Q: The surface this binder covers is a strand and its neighboring loops and helices on molybdopterin-guanine dinucleotide biosynthesis protein A from Paenibacillus.

The target is: MLSGVILAGGSHHATNGENRAFLVLDGETLLERQIREMSSCCSEITIVTNDPRPFLRAVDREIRIITDSYAGKGMLSGIHAGLSLSKNRHVWILGCHMPFPSADAALLLAAQKPEGAEAVMPWINSSAHPLHGIYDRSCVDKVGTLLDGGSMKVSALLHTLQWSEVYEPVFTEHGISSRFIESIHDAQDHERLITQISQCG

The starting minibinder, 86 residues long, is: MTLIERADEEADGPSVYFNFGPDIQVAFYRTRDGDARLGVADRDGNEVESISAADPEEREAFREYLEELAEDDPEAAEALLELLDA

This is the structural model for those sequences.
Amino acid sequence: MLSGVILAGGSHHATNGENRAFLVLDGETLLERQIREMSSCCSEITIVTNDPRPFLRAVDREIRIITDSYAGKGMLSGIHAGLSLSKNRHVWILGCHMPFPSADAALLLAAQKPEGAEAVMPWINSSAHPLHGIYDRSCVDKVGTLLDGGSMKVSALLHTLQWSEVYEPVFTEHGISSRFIESIHDAQDHERLITQISQCG
Amino acid sequence: MTLIERADEEADGPSVYFNFGPDIQVAFYRTRDGDARLGVADRDGNEVESISAADPEEREAFREYLEELAEDDPEAAEALLELLDA
Repeated sequence: MLSGVILAGGSHHATNGENRAFLVLDGETLLERQIREMSSCCSEITIVTNDPRPFLRAVDREIRIITDSYAGKGMLSGIHAGLSLSKNRHVWILGCHMPFPSADAALLLAAQKPEGAEAVMPWINSSAHPLHGIYDRSCVDKVGTLLDGGSMKVSALLHTLQWSEVYEPVFTEHGISSRFIESIHDAQDHERLITQISQCG
Repeated sequence: MTLIERADEEADGPSVYFNFGPDIQVAFYRTRDGDARLGVADRDGNEVESISAADPEEREAFREYLEELAEDDPEAAEALLELLDA
């Protein structure tokens, strides 16, 4: 079983002030899609946010919501907060900007994780995707040390943690589409996905 | 007992956690009876206080305490105050 963490902090200016977690695709918010998918393989789910009020109104399940008040309020501090609250060894960390999370991908990542590795991440389109990754909770102190040293960005993890990749062909061999790394960065991305879903429906 | 353990046992629905500096954590959640509860924990996560928002004296005492906590994180304190007053 995994612990699930949804990172829902950060700037909203690229989506006209709306938290990307509440953008709607096919009748569901991104948050609803993420919780539904994580519920299939996670025994617990934590949402990390700058403002808990809209999340408290949107969620009627036993889900933890934590404010990310660590200095700097960057994505790295949200990862630290989520790892700190997680009870399971392996933690699925997911960015709220990802509309197509895959529990199958998360479980495959966890199964492929070498003993001794502190994280395992998809390697698709010539890059790591740490915001759909599996982390060993034991790395929480390393993340805290990075934060105490002033680091705020997820890229600091790639230079510090013992992590391994799972390449795209491994996902394909297990019937897992790489759509799970798709992201909504701005309103244009959102509109494009709405159009795609409508034309396929 | 830690604050997280207490909230996990009592909450009926989501639970919210606020950090005020490195030493104080506050949880807000509703119990099955519909009572709004606040728990306060020290830096080790051990619950040191539990109050009911339904009790007007406890609620007002906590509001006064929250003004002190706001020095550490005014945005978190504002959010918690709105939850307390709802």

How do they meet?

A: All structures, and all gains and losses described here, are estimated by computation rather than measured. The binder's first strand pairs backbone to backbone with the target around Ile65. Its first helix reaches target Arg64, Leu85 and Lys87, while its third covers target Pro52, Arg53 and Leu56.

Q: What does Pro14Tyr/Tyr17Phe/Glu82Asp do to the binder?

A: This mutant is computed to be unfavorable, and it docks differently. Loop residue 14 leaves target Leu56, Val59 and Asp60 for Ile66, Asp68 and Ala81. Strand residue 17 loses its backbone bonds to target Thr67, and residue 82 switches its salt bridge from target Arg53 to Lys87.

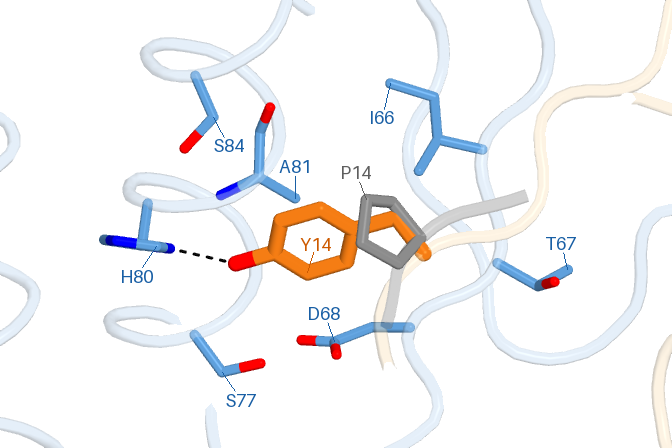
Pro14Tyr near target Ile66, Asp68 and Ala81, with the old binder laid onto the new pose, the old side chain gray, the new orange and target residues blue. In every panel, a dashed line is a polar contact in that particular model; only those that persist from model to model count as bonds in the text.

Q: And Ser15Ile/Phe18Asp/Asn19Glu, all in the first strand?

A: It comes out strongly unfavorable against the start, with no reliable placement. Binder Phe18 originally rests on target Pro52 and Thr67. Burying a carboxylate there is plausibly costly, though the other substitutions may contribute.

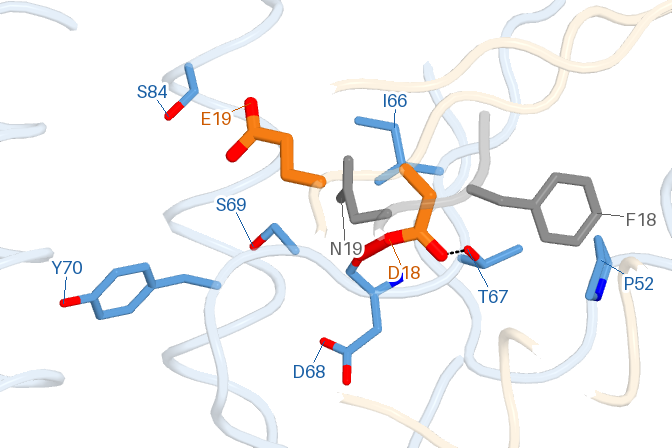
Phe18Asp and Asn19Glu beside target Pro52, Thr67 and Ser69.

Q: How about Asp73Thr/Glu82Gln/Leu83Tyr, in the third helix and the loop before it?

A: The computed effect is unfavorable. Binder Tyr83 still meets target Leu56, and Thr73 remains peripheral. Neutral Gln82, however, gives up the salt bridge to target Arg53 and only grazes it, which may explain the loss.

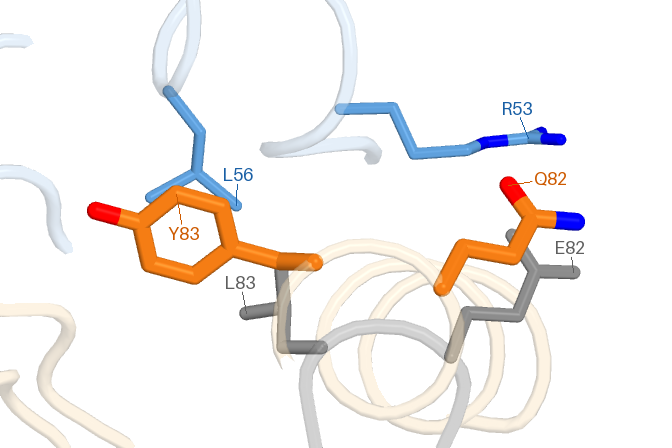
Glu82Gln and Leu83Tyr with target Arg53 and Leu56.

Q: What comes of Glu75Ser/Glu82Arg/Leu83Met in that helix?

A: It is computed to be very unfavorable, and the docking becomes uncertain. Binder Arg82 puts a positive charge where glutamate pairs with target Arg53, so repulsion is a reasonable suspect, although it is not tested alone.

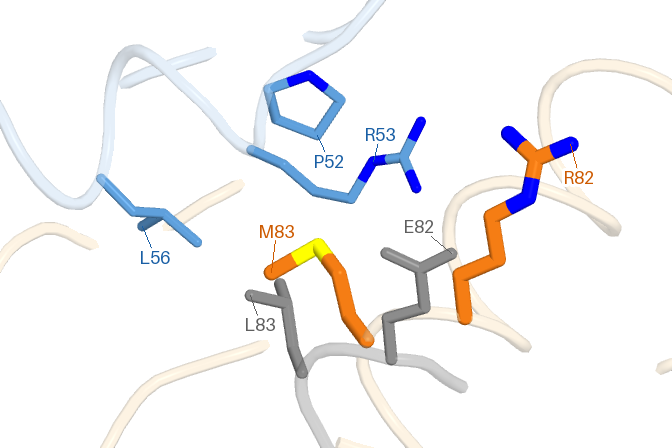
Glu82Arg and Leu83Met near target Pro52, Arg53 and Leu56.

Q: And Asp8Tyr/Pro14Phe/Leu83Ile?

A: The prediction is strongly unfavorable, with no dependable pose. Tyrosine cannot make the salt bridges from binder Asp8, in the first helix, to target Arg64 and Lys87. The other substitutions reshape side chains that rest on target Leu56, so several contacts may suffer together.

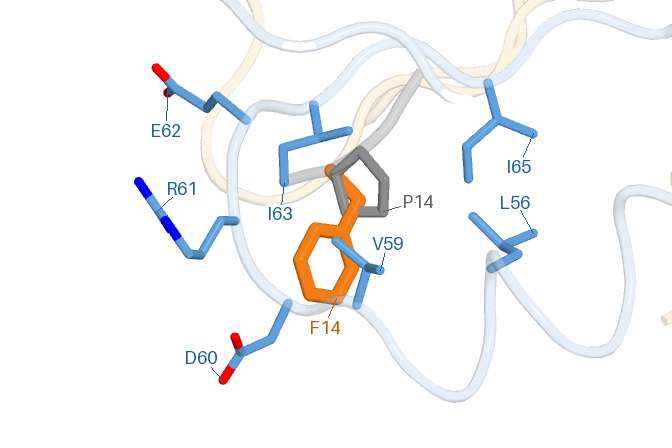
Pro14Phe laid onto the earlier design's pose, near target Leu56, Val59 and Asp60.

Q: What about Asp8Ser/Pro14Leu/Glu82Trp?

A: This too is computed to be highly unfavorable, and its position on the target is unresolved. It removes the acids facing target Arg64, Lys87 and Arg53, perhaps loosening both helices at once.

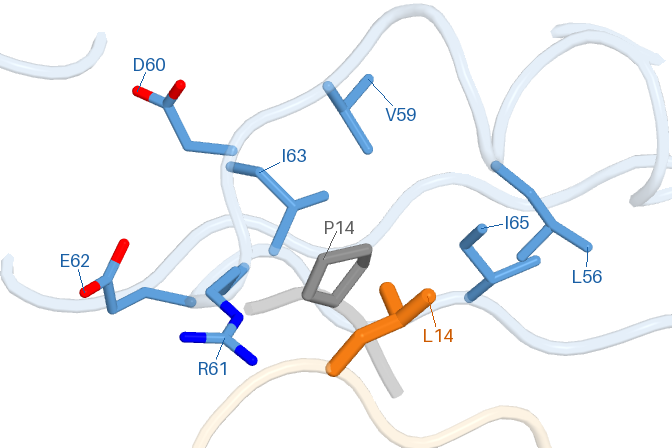
Pro14Leu beside target Leu56, Val59 and Asp60.

Q: How does Ile4Thr/Asp8Ile/Ala11Met fare, in and just after the first helix?

A: It is markedly unfavorable, and no trustworthy complex emerges. In the start, binder Ile4 leans on target Leu85, Asp8 makes its salt bridges, and Ala11 only skims target Glu62. Swapping the helix's polar and nonpolar positions may suit this surface poorly.

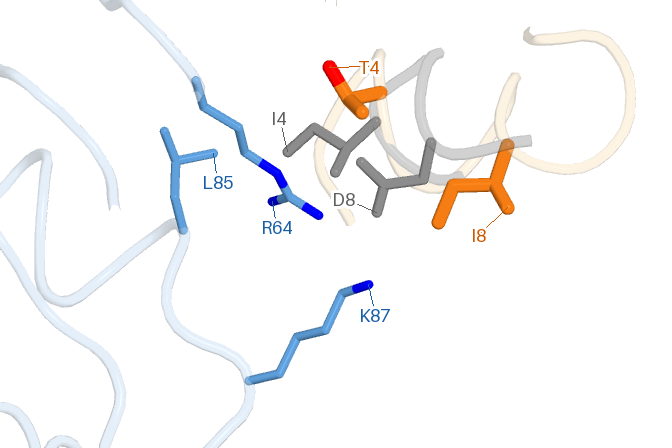
Ile4Thr and Asp8Ile with target Arg64, Leu85 and Lys87.

Q: And Pro14Leu/Ser15Thr/Asn19Gln, in and just before the first strand?

A: The estimate is unfavorable, and the binder shifts. Its Leu14 fits against target Leu56 and Val59, and Gln19 pairs with the backbone of target Thr67 and Ser69. But residue 15 loses its backbone bonds to target Ile63 and Ile65, so gains at one end of the strand apparently fail to repay losses at the other.

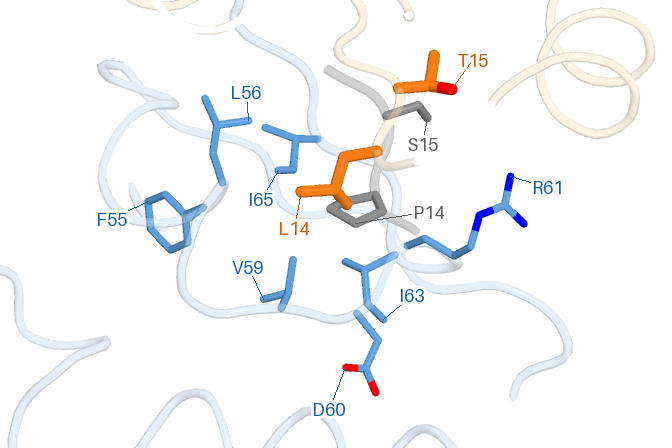
Pro14Leu and Ser15Thr near target Leu56, Val59, Ile63 and Ile65.

Q: What happens with Ile4Glu/Asp8Glu/Asp73Arg?

A: It is computed to be unfavorable, so the start remains the running best. Binder Glu4 still touches target Leu85, and Arg73 hardly engages. Glu8 keeps the bridge to target Lys87 but not Arg64, and binder Ser15 loses its bond to target Ile63. A charge against leucine may also be a poor match.

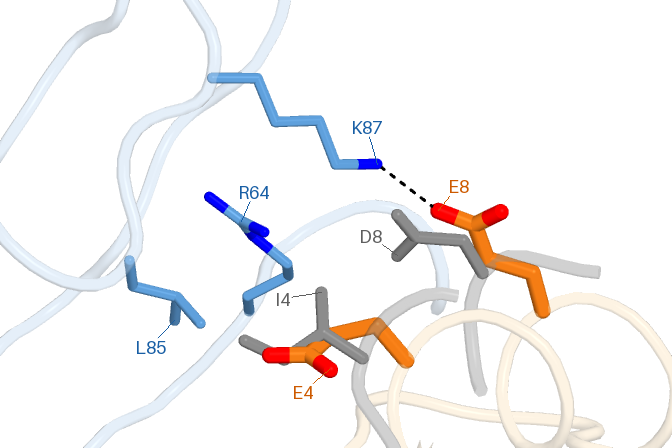
Ile4Glu and Asp8Glu beside target Arg64, Leu85 and Lys87.

Q: What is the effect of Ser15Asn/Phe28Asp/Arg32Met?

A: The computed result is strongly unfavorable, and the binder cannot be placed with any certainty. In the start, binder Ser15 pairs with the backbone of target Ile63 and Ile65, while Phe28, in the second strand, and loop residue Arg32 only graze target Leu56 and Glu62, respectively. These contacts explain little, but replacing a phenyl ring with a charge may disturb the binder's own fold.

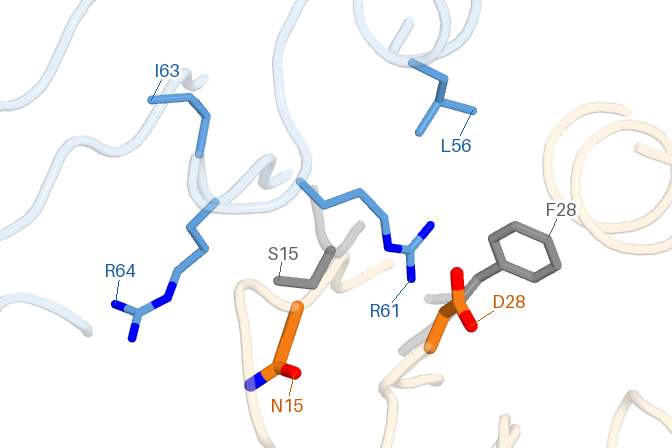
Ser15Asn and Phe28Asp near target Leu56, Ile63 and Arg64.

Q: And Ile4Ala/Ile24Val/Glu82Asp?

A: This mutant is computed to be favorable and becomes the running best. The small Ala4 only brushes target Leu85, which binder Tyr17 now contacts. Asp82 retains the salt bridge to target Arg53 on a shorter side chain, while Val24, in the second strand, has no lasting target contact. Glu82Asp also appears in an unfavorable mutant, so the credit belongs to the combination.

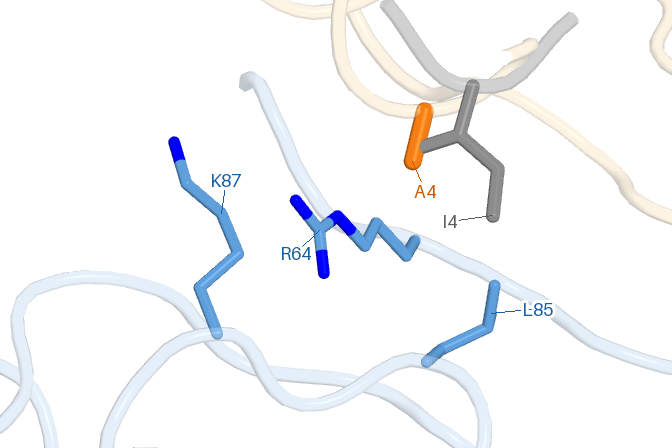
Ile4Ala beside target Arg64, Leu85 and Lys87.

Q: What does Phe28Tyr/Asp73Asn do on that background?

A: The computed change is favorable, and both substitutions carry forward. Binder Asn73 now rests on target Ala71, and Tyr28 lightly touches target Leu56. Binder Asn19 also gains hydrogen bonds to target Thr67, suggesting that this end of the strand sits more snugly.

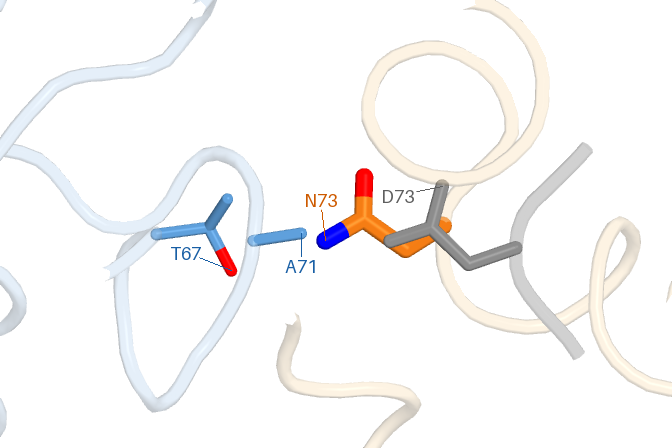
Asp73Asn with target Thr67 and Ala71.

Q: How about Ser15Phe with Leu66Ile/Asp72Glu in the second helix?

A: Together they are computed to be favorable, giving a new running best. Binder Phe15 keeps the backbone bond to target Ile65 but not Ile63, while Ile66 and Glu72 make little or no contact. Binder Asn73 gains a hydrogen bond to target Asn50, and Asp8 trades its salt bridges for a backbone bond to target Arg61. Those bridges thus seem dispensable here, and the contacts single out no cause.

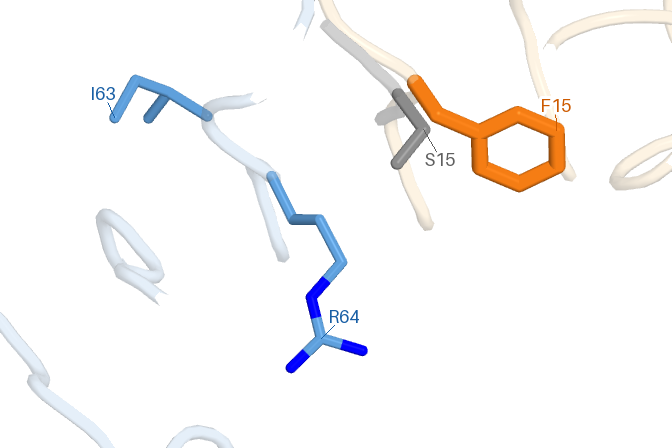
Ser15Phe beside target Ile63 and Arg64.

Q: What about Asp8Tyr/Phe18Val/Asn19Leu?

A: Against the running best, it is strongly unfavorable. Binder Tyr8 lies against target Arg64, but Val18 loses the ring's packing on target Pro52 and Thr67, and Leu19 loses the hydrogen bonds to Thr67. Binder Asn73 also lets go. This region seems to need both bulk and polar pairing.

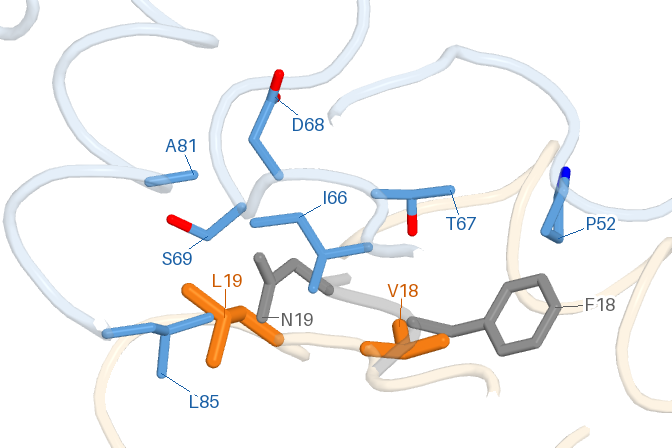
Phe18Val and Asn19Leu near target Pro52, Thr67, Ser69 and Leu85.

Q: And Ala7Leu/Val16Phe/Ala76Ser?

A: That is computed to be very unfavorable, without a settled pose. In the running best, binder Val16 fits against target Pro52 and Ile65, and Ala76 against target Thr67. A phenyl ring may overcrowd that space.

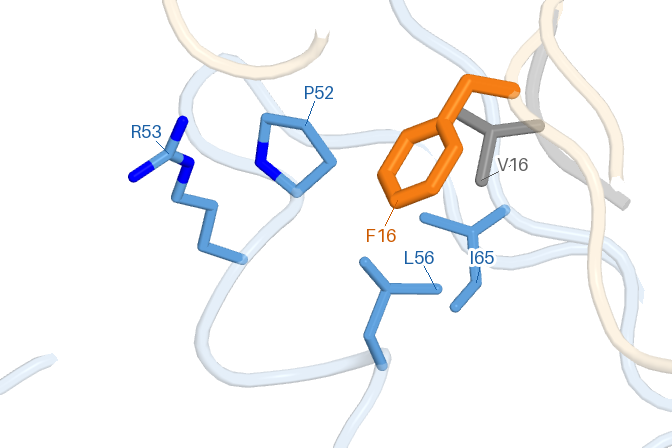
Val16Phe among target Pro52, Leu56 and Ile65.

Q: What does Asp82Thr/Leu83His give?

A: A strongly unfavorable prediction, with no credible placement. Threonine cannot form the salt bridge to target Arg53, and histidine is more polar than the leucine lying across target Arg53 and Leu56. Either could unseat the third helix.

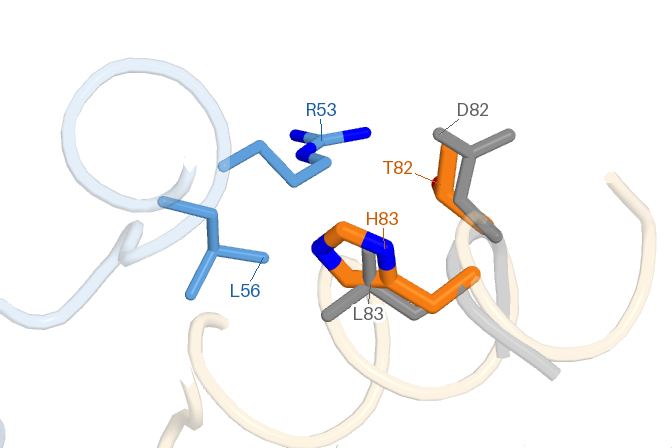
Asp82Thr and Leu83His laid onto the earlier design's pose, with target Arg53 and Leu56.

Q: And the loop substitutions Ala11Trp/Asn73Glu?

A: They are computed to be highly unfavorable. Binder Trp11 leans on target Arg61 in place of a backbone hydrogen bond. Glu73 loses the bond to target Asn50 and the packing on Ala71, and binder Ala76 and Ala79 lose contacts too. A neutral amide may suit this spot better than an acid.

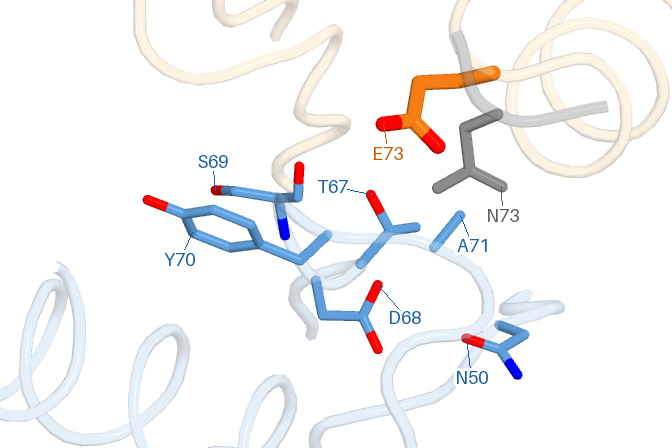
Asn73Glu near target Asn50, Ser69, Tyr70 and Ala71.

Q: How does Gly13Asp/Ala79Ser turn out?

A: The computed effect is large and unfavorable. Binder Ala79 sits closely against target Asp51 and Arg53, whereas serine only skims them. Loop residue 13 hardly reaches target Arg61 either way, so any cost there may come from losing glycine's flexibility.

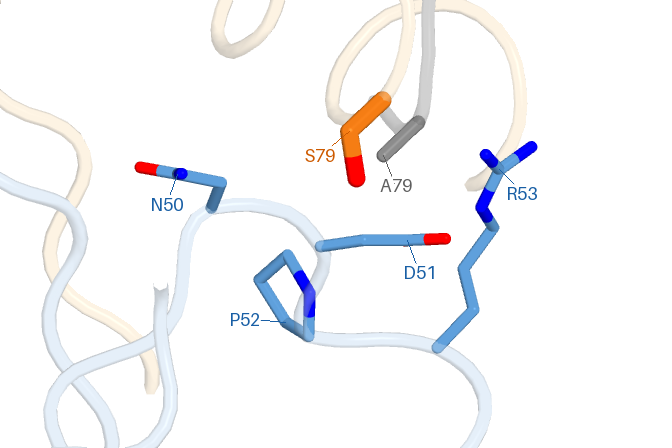
Ala79Ser beside target Asp51, Pro52 and Arg53.

Q: Which design is best overall?

A: The one carrying Ile4Ala/Ser15Phe/Ile24Val/Phe28Tyr/Leu66Ile/Asp72Glu/Asp73Asn/Glu82Asp, computed to be far more favorable than the start, with a confidently predicted interface.

Its sequence is: MTLAERADEEADGPFVYFNFGPDVQVAYYRTRDGDARLGVADRDGNEVESISAADPEEREAFREYIEELAEENPEAAEALLDLLDA

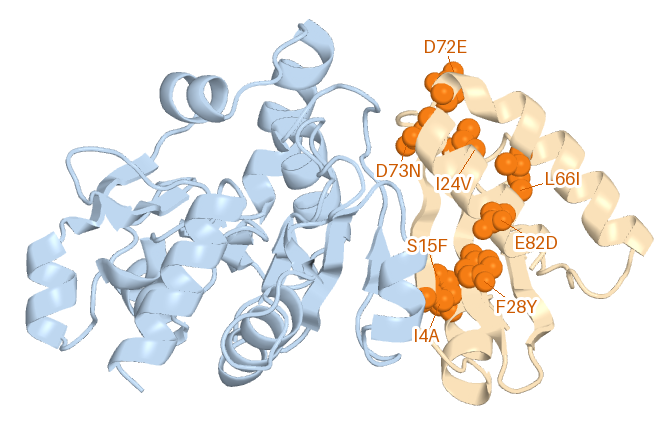
The whole final complex, target pale blue and binder pale orange, with side chains that differ from the start as orange spheres.

Q: What does this target want from a binder?

A: The predictions favor a strand paired with target Ile65 and Thr67, carrying compact Val16, aromatic Tyr17 and Phe18, and hydrogen-bonding Asn19, with Pro14 leading in. They favor a neutral amide at binder position 73, alanines at 76 and 79, an acid at 82 facing target Arg53, and leucine at 83 against target Leu56. They disfavor shrinking or charging position 18, enlarging 16, removing the acid at 82, or making the third helix's contact face more polar. Since the substitutions come in groups, each of these preferences remains an inference.